The starting design was a 94-residue minibinder modelled against a EutP/PduV family microcompartment system protein from Enterococcus malodoratus.

Starting design: SMIENFKDFLKPVAKFAPKNGLNVAKVVINTIENYLDAISGFKKMISDMAEMIESSDDDEEDEEQLERLEELLEDYDEFEEELKKILDKYKKSQ

Target: MRRHIMIMGPANSGKSTAANWLNETNRTLKKTQDTIYGKYTIDTPSAYLENDWMYRYLFSISQTAGRLLCLVDGKRTTNLYPPNFVKAFNCPAVGLIKSPDTEDEKRIAIEYLKAAGVDEWYVFDLKDEKLKTMKDQWIAELGGKDEVYH

The predicted pose of the binder on its target:
Amino acid sequence: MRRHIMIMGPANSGKSTAANWLNETNRTLKKTQDTIYGKYTIDTPSAYLENDWMYRYLFSISQTAGRLLCLVDGKRTTNLYPPNFVKAFNCPAVGLIKSPDTEDEKRIAIEYLKAAGVDEWYVFDLKDEKLKTMKDQWIAELGGKDEVYH
Amino acid sequence: SMIENFKDFLKPVAKFAPKNGLNVAKVVINTIENYLDAISGFKKMISDMAEMIESSDDDEEDEEQLERLEELLEDYDEFEEELKKILDKYKKSQ
């Protein structure tokens, strides 16, 4: 059963903020390298993306995920996602762009996502009503249809 | 394709890097070297996953994933060849 949104991204890409946003929590960021489970989320350590020998942990975790949330920051000079990375997973991916300060930063973040094989993305802006609608939809889709009378 | 996405990425790099005092050739070289390293590690993992899927009880989801992984491995071989050509070009111009 695919009950969670798996969150991944480089260090300082806003993973803890995104997890709080999806779970509607205010948890303080902890100094840990462990995977953190929330009501709707699996927050994966940036190390699993930063070290290619740890990709197996991302694949293993993804077996219980209904969606990948790929965080990016256009201020980075390199793309940590391998080309077409998300195509190896068995669930759909969506990108979330950390607060770009310029159009160039937004454009670079989009190119990082496209290179990773992600074809849907949003700027992470809590005031964006479309993003809030998408959040509710992603959560509603977890586990396929909701469990019915068991 | 992966090579087309990489070429599309180069467009904003050419504009953005000089604005921030960055050498375009060095950014391109670093990007390619990072991709080649990441692809090498990812291919090992994909190959290990494919072997596990082949040795397990089949179902339709496993067979579809195996096909995607095998196609991805082939696409990576082609992409690596193209990246190495571009890398050689930029290193010779240094």

Nothing here was measured: every structure and every effect on binding is a prediction.

Three binder helices met the target. Helix 1 lay along a charged target helix, with Phe9 against the target's Glu111 and Tyr112, and Phe16 against its Asp104 and Ile108. Helix 2 set Phe42 among the target's Tyr55, Pro82, Phe85 and Ala88. Helix 3 covered target Ala88 with Leu69 and Leu72 and hydrogen-bonded to target Asn90. All three helices converged on target Pro83, in a loop. Each new design was made from the best one so far, called the template, and compared with it.

## Design 1: N5E/Y35G/F42Q/R68L

With N5E/Y35G/F42Q/R68L, predicted affinity for the target worsened sharply. In the template, Asn5 had hydrogen-bonded to the backbone of target Lys114, Tyr35 to target Asn79 and Arg68 to target Asn90, while Phe42 occupied a hydrophobic patch. The mutant could not be placed reliably, so its contacts are unknown. A polar glutamine in that patch and a helix-weakening glycine are plausible causes, but neither was tested alone. The starting design remained the template.

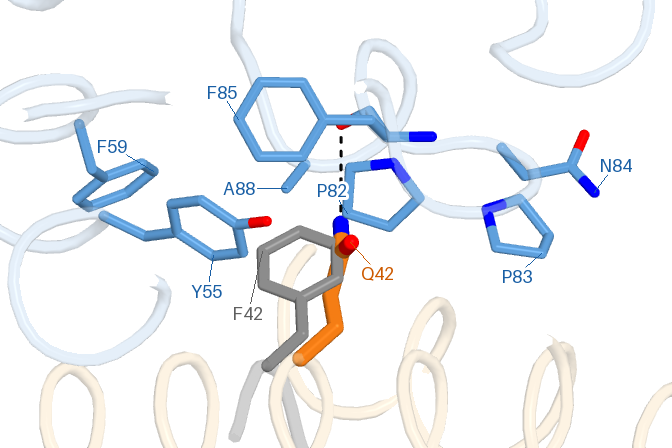
F42Q, with the old side chain in gray, the new one in orange and target residues, including Tyr55, Pro82, Phe85 and Ala88, in blue. Each close-up shows one of several predicted models, with close polar atoms joined by dashes; the description keeps to bonds found in a majority of the models.

## Design 2: E64R

According to the structural model, E64R left binding essentially unaffected. Neither glutamate nor arginine at this helix 3 position kept a lasting contact with the target, which probably explains why reversing the charge mattered so little. The template was unchanged.

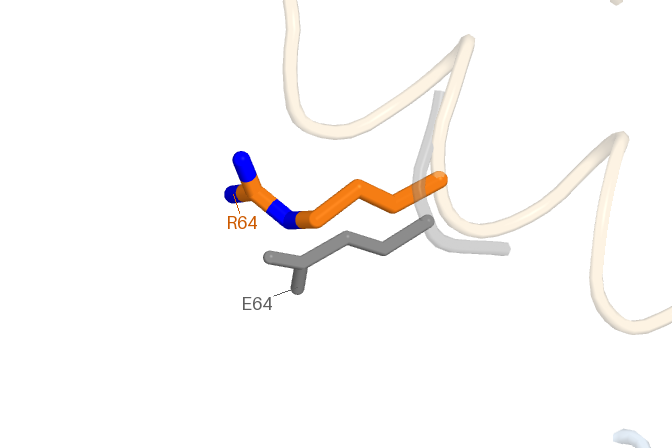
E64R, with no target residue near enough to be drawn.

## Design 3: F79L

The F79L mutation was predicted to preserve affinity. Phe79, on binder helix 3, rested against target Pro83, and leucine did the same. A smaller hydrophobic side chain apparently sufficed, but it offered no advantage and was not kept.

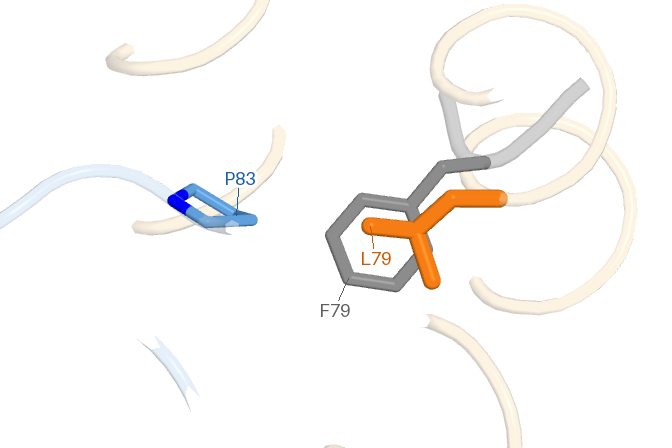
F79L beside target Pro83.

## Design 4: K15D

Computed binding improved after K15D. Lys15, on binder helix 1, had held its positive charge close to target Arg107, whereas aspartate formed a salt bridge with that arginine. Binder Pro12 also gained a contact with target Ile108. Turning a repulsion into an attraction is the likely reason for the gain, and this design became the template.

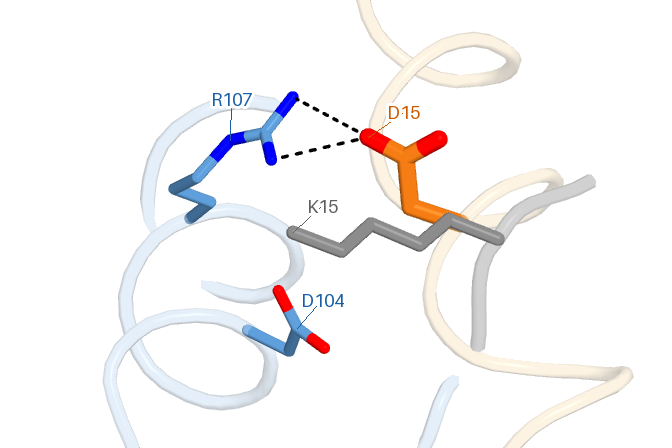
K15D with target Asp104 and Arg107.

## Design 5: D8E

Placed in the template, D8E shifted predicted binding unfavorably. Asp8, on binder helix 1, sat near the similarly charged target Glu111, which the longer glutamate only grazed. Elsewhere, binder Ala38 lost its contact with target Pro82. Easing a repulsion would ordinarily help, so the local contacts do not explain the result. Asp8 was retained.

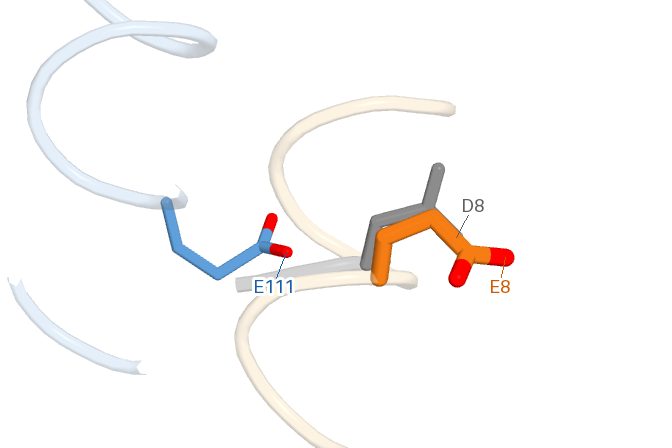
D8E near target Glu111.

## Design 6: N5W/K11V/I39L/E61S

Relative to the template, N5W/K11V/I39L/E61S gave a roughly equivalent binder in the model. On helix 1, Trp5 kept the asparagine's contact with target Ala115 and also reached target Pro83. On helix 2, Leu39 lay against target Pro82, where isoleucine had met Pro83. Val11 and Ser61 gave up marginal contacts with target Arg107 and Asn90, respectively.

The whole binder shifted, gaining contacts with the target's Tyr48, Phe59 and Gln63, while binder Asp15 lost its salt bridge and binder Pro12 left target Arg107 and Ile108. Gains and losses may have cancelled. None of these mutations was carried forward.

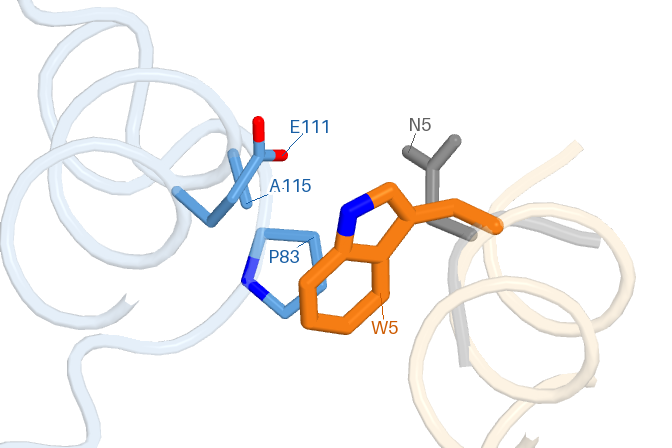
N5W with target Pro83, Glu111 and Ala115, the old binder overlaid on the new pose.

## Design 7: M2S

With M2S, predicted affinity worsened. Met2, at the start of binder helix 1, had lain across target Pro83 and Asn84. Serine hydrogen-bonded to that asparagine but no longer covered the proline, and binder Met45 lost contact with target Tyr55. The new hydrogen bond seemingly could not repay the lost nonpolar packing, and Met2 stayed.

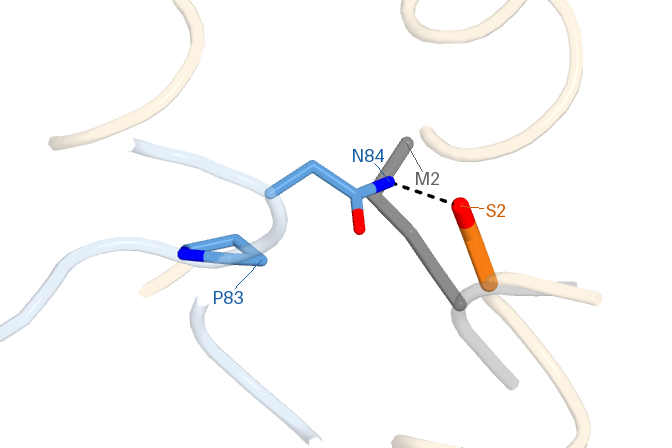
M2S beside target Pro83 and Asn84.

## Design 8: M49F

According to the model, M49F increased binding. Both side chains, on binder helix 2, touched target Phe59, and the only other change was the loss of binder Ala38's contact with target Pro82. No new partner accounts for the gain, though a rigid aromatic ring may fit against the target's ring better than flexible methionine does. The template now carried K15D/M49F.

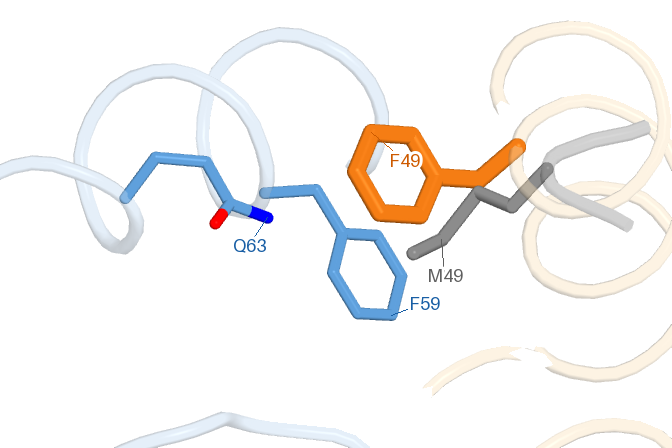
M49F with target Phe59 and Gln63.

## Design 9: M45Y

The M45Y mutation compromised predicted affinity. Met45, on binder helix 2, had touched target Tyr55 and Phe59. Tyrosine kept the former, left the latter and reached the target's Asp52 and Trp53, hydrogen-bonding to the tryptophan's backbone. Binder Ala38 regained target Pro82, but the binder's Asn5, Val13 and Leu72 lost their contacts with target Ala115, Ile108 and Ala88, respectively. Accommodating the larger ring may have loosened the other helices. The mutation was not kept.

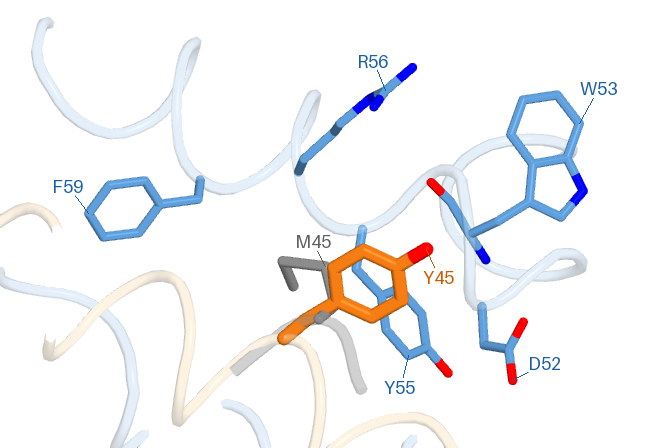
M45Y among target Asp52, Trp53, Tyr55, Arg56 and Phe59.

## Design 10: P12A/Y35T/E64R/R68K

Modelled binding improved after P12A/Y35T/E64R/R68K. Ala12, on helix 1, touched target Arg107, Ile108 and Glu111 just as proline had, and Thr35, on helix 2, kept the contact with target Pro83. On helix 3, Arg64 had no steady partner. Lys68 kept the arginine's hydrogen bond to the backbone of target Phe89, but not those to target Lys87 and Asn90.

Elsewhere, binder Asn5 moved from target Ala115 to Lys114 and bonded to its backbone, binder Lys19 met target Asp104, and binder Val13 drew back from target Ile108. Alanine suits a helix better than proline and may have steadied helix 1, but the gain cannot be assigned to any one mutation. All four entered the template.

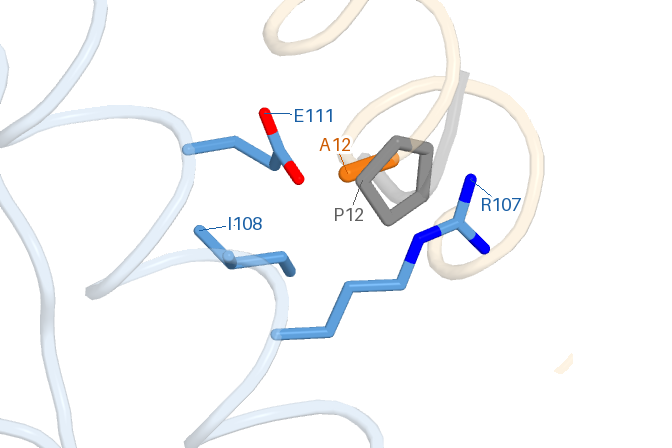
P12A against target Arg107, Ile108 and Glu111.

## Design 11: V13W/F42Y/E61M/L72E

Introduced into the template, V13W/F42Y/E61M/L72E made predicted binding far weaker. No dependable pose emerged. Binder Val13 and Glu61 had only brushed the target, whereas Phe42 had filled the hydrophobic patch and Leu72 had covered target Ala88. Burying a hydroxyl or a charge on that surface could be costly, as could fitting in a bulky tryptophan, but these effects were not separated. The template stood.

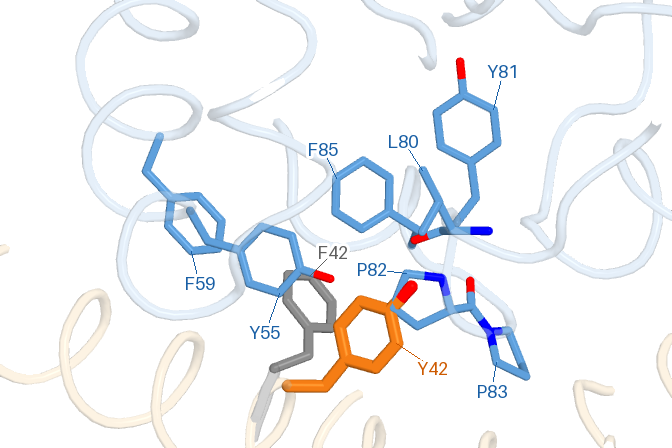
F42Y overlaid on the earlier design's pose, with target residues including Tyr55, Phe59, Pro82 and Phe85.

## Design 12: M45Y

Relative to the current template, M45Y yielded a binder predicted to be about equivalent. Binder Met45 now touched target Trp53 and Tyr55, and tyrosine kept both while adding target Asp52. The distant losses of design 9 did not recur, which suggests that a mutation's cost depends on the surrounding sequence. Met45 was retained.

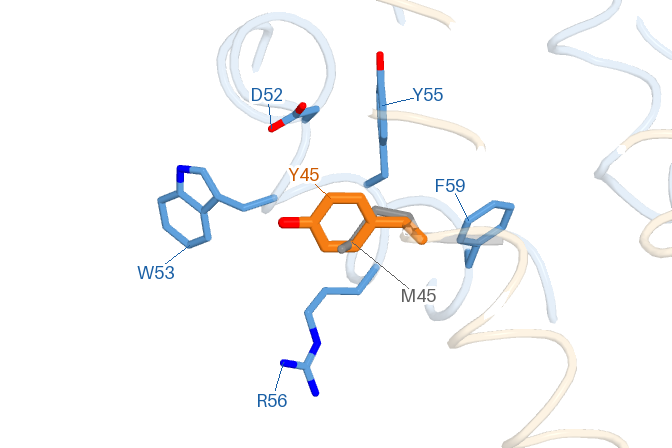
M45Y with target Asp52, Trp53, Tyr55, Arg56 and Phe59.

## Design 13: K11E

With K11E, computed affinity was maintained. Lys11, on binder helix 1, had sat near the positive charge of target Arg107. Glutamate removed that repulsion but, unlike binder Asp15, hardly reached the arginine and made no salt bridge. Binder Lys19 also lost its packing against target Asp104, perhaps offsetting any benefit. The mutation was not adopted.

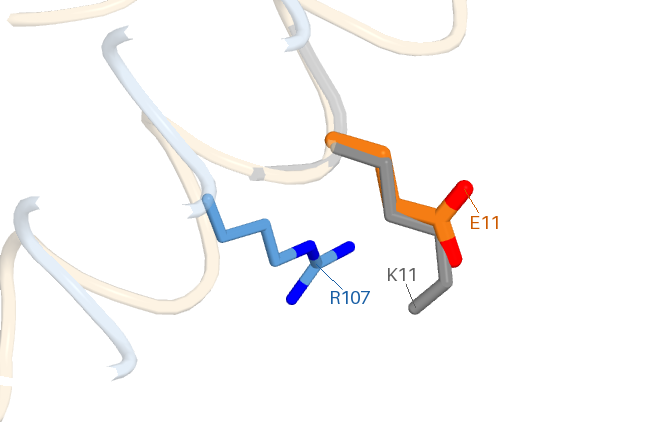
K11E near target Arg107.

## Design 14: D59S

In the structural model, D59S left binding about where it was. Position 59 lay in a binder loop, and neither side chain engaged the target steadily, which fits the neutral result. Binder Lys19 again stopped packing against target Asp104, at no evident cost. The template was unchanged.

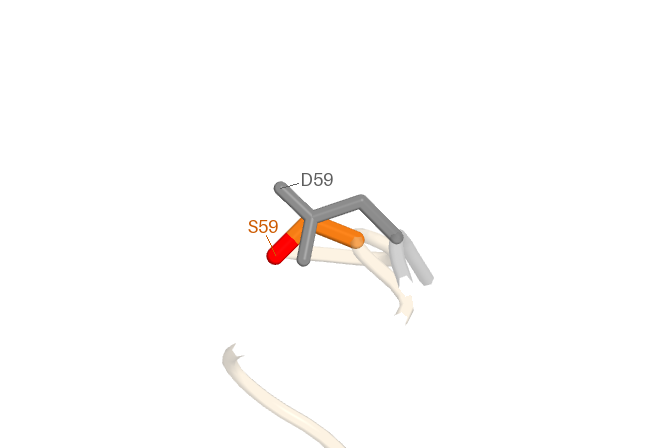
D59S, with no target residue close enough to show.

## Design 15: F9E/N34E/F42R/F49Q

The F9E/N34E/F42R/F49Q mutations severely compromised predicted affinity. Binder Phe9 had lain against target Glu111 and Tyr112. Glutamate kept the tyrosine, touched target Ala115 and hydrogen-bonded to target Asn79. Binder position 34 stayed peripheral, and Gln49 still met target Phe59. Arg42 held target Tyr55 and Phe85, bonding to the latter's backbone, but lost target Phe59, Pro82 and Ala88.

The binder also gained contacts with target Thr77 and Lys87, while its Ala12 and Lys19 lost packing against target Arg107 and Asp104. Replacing three aromatic rings with polar side chains probably sacrificed hydrophobic burial, though each mutation's share is unknown. The design was discarded.

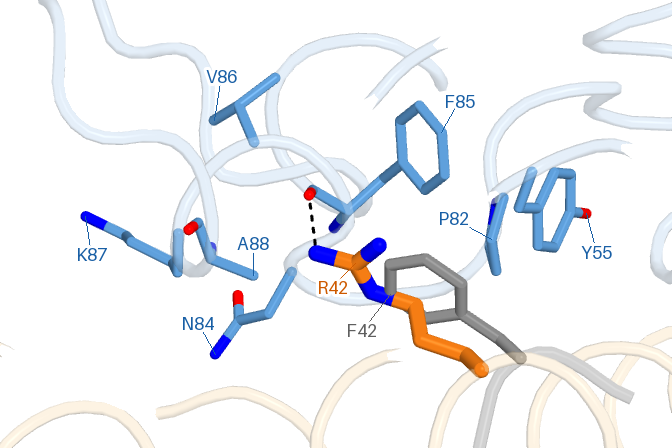
F42R with target residues including Tyr55, Pro82, Phe85 and Ala88.

## The best design

Design 10, carrying P12A/K15D/Y35T/M49F/E64R/R68K, was the best overall. It was predicted to bind far better than the starting design, and its interface was modelled with confidence.

Final sequence: SMIENFKDFLKAVADFAPKNGLNVAKVVINTIENTLDAISGFKKMISDFAEMIESSDDDEEDERQLEKLEELLEDYDEFEEELKKILDKYKKSQ

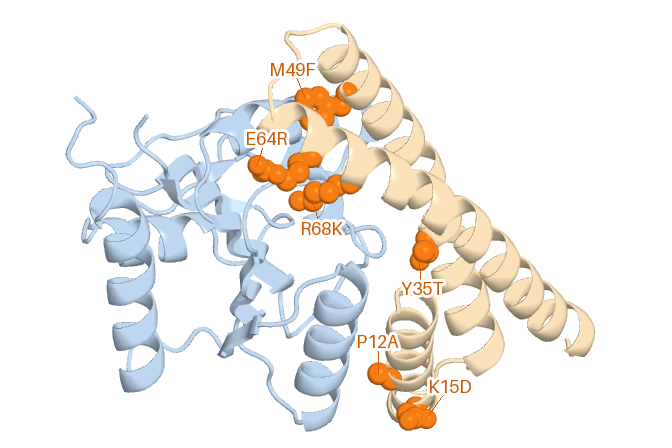
The final complex, with the target in pale blue, the binder in pale orange and the side chains that differ from the start as orange spheres.

The predictions favor a binder that covers the target's hydrophobic surface with nonpolar side chains: Phe42 among the target's Tyr55, Phe59, Pro82, Phe85 and Ala88, phenylalanine rather than methionine at 49 against target Phe59, and Met2 over target Pro83. Leu69 and Leu72 on target Ala88, and Phe9 and Phe16 along the charged target helix, extend this packing, though they and Phe42 were never mutated alone. Among polar contacts, the predictions favor aspartate at binder position 15, opposite target Arg107. Ala12, Thr35, Arg64 and Lys68 are supported only as a group, while binder positions 11, 59, 64 and 79 tolerated the single mutations tried.

The predictions argue against serine at binder position 2 and glutamate at 8, and show no benefit from tyrosine at 45. Above all, they disfavor combinations that make the binder's hydrophobic face more polar: every design that replaced Phe42, always alongside other mutations, was predicted to bind far worse.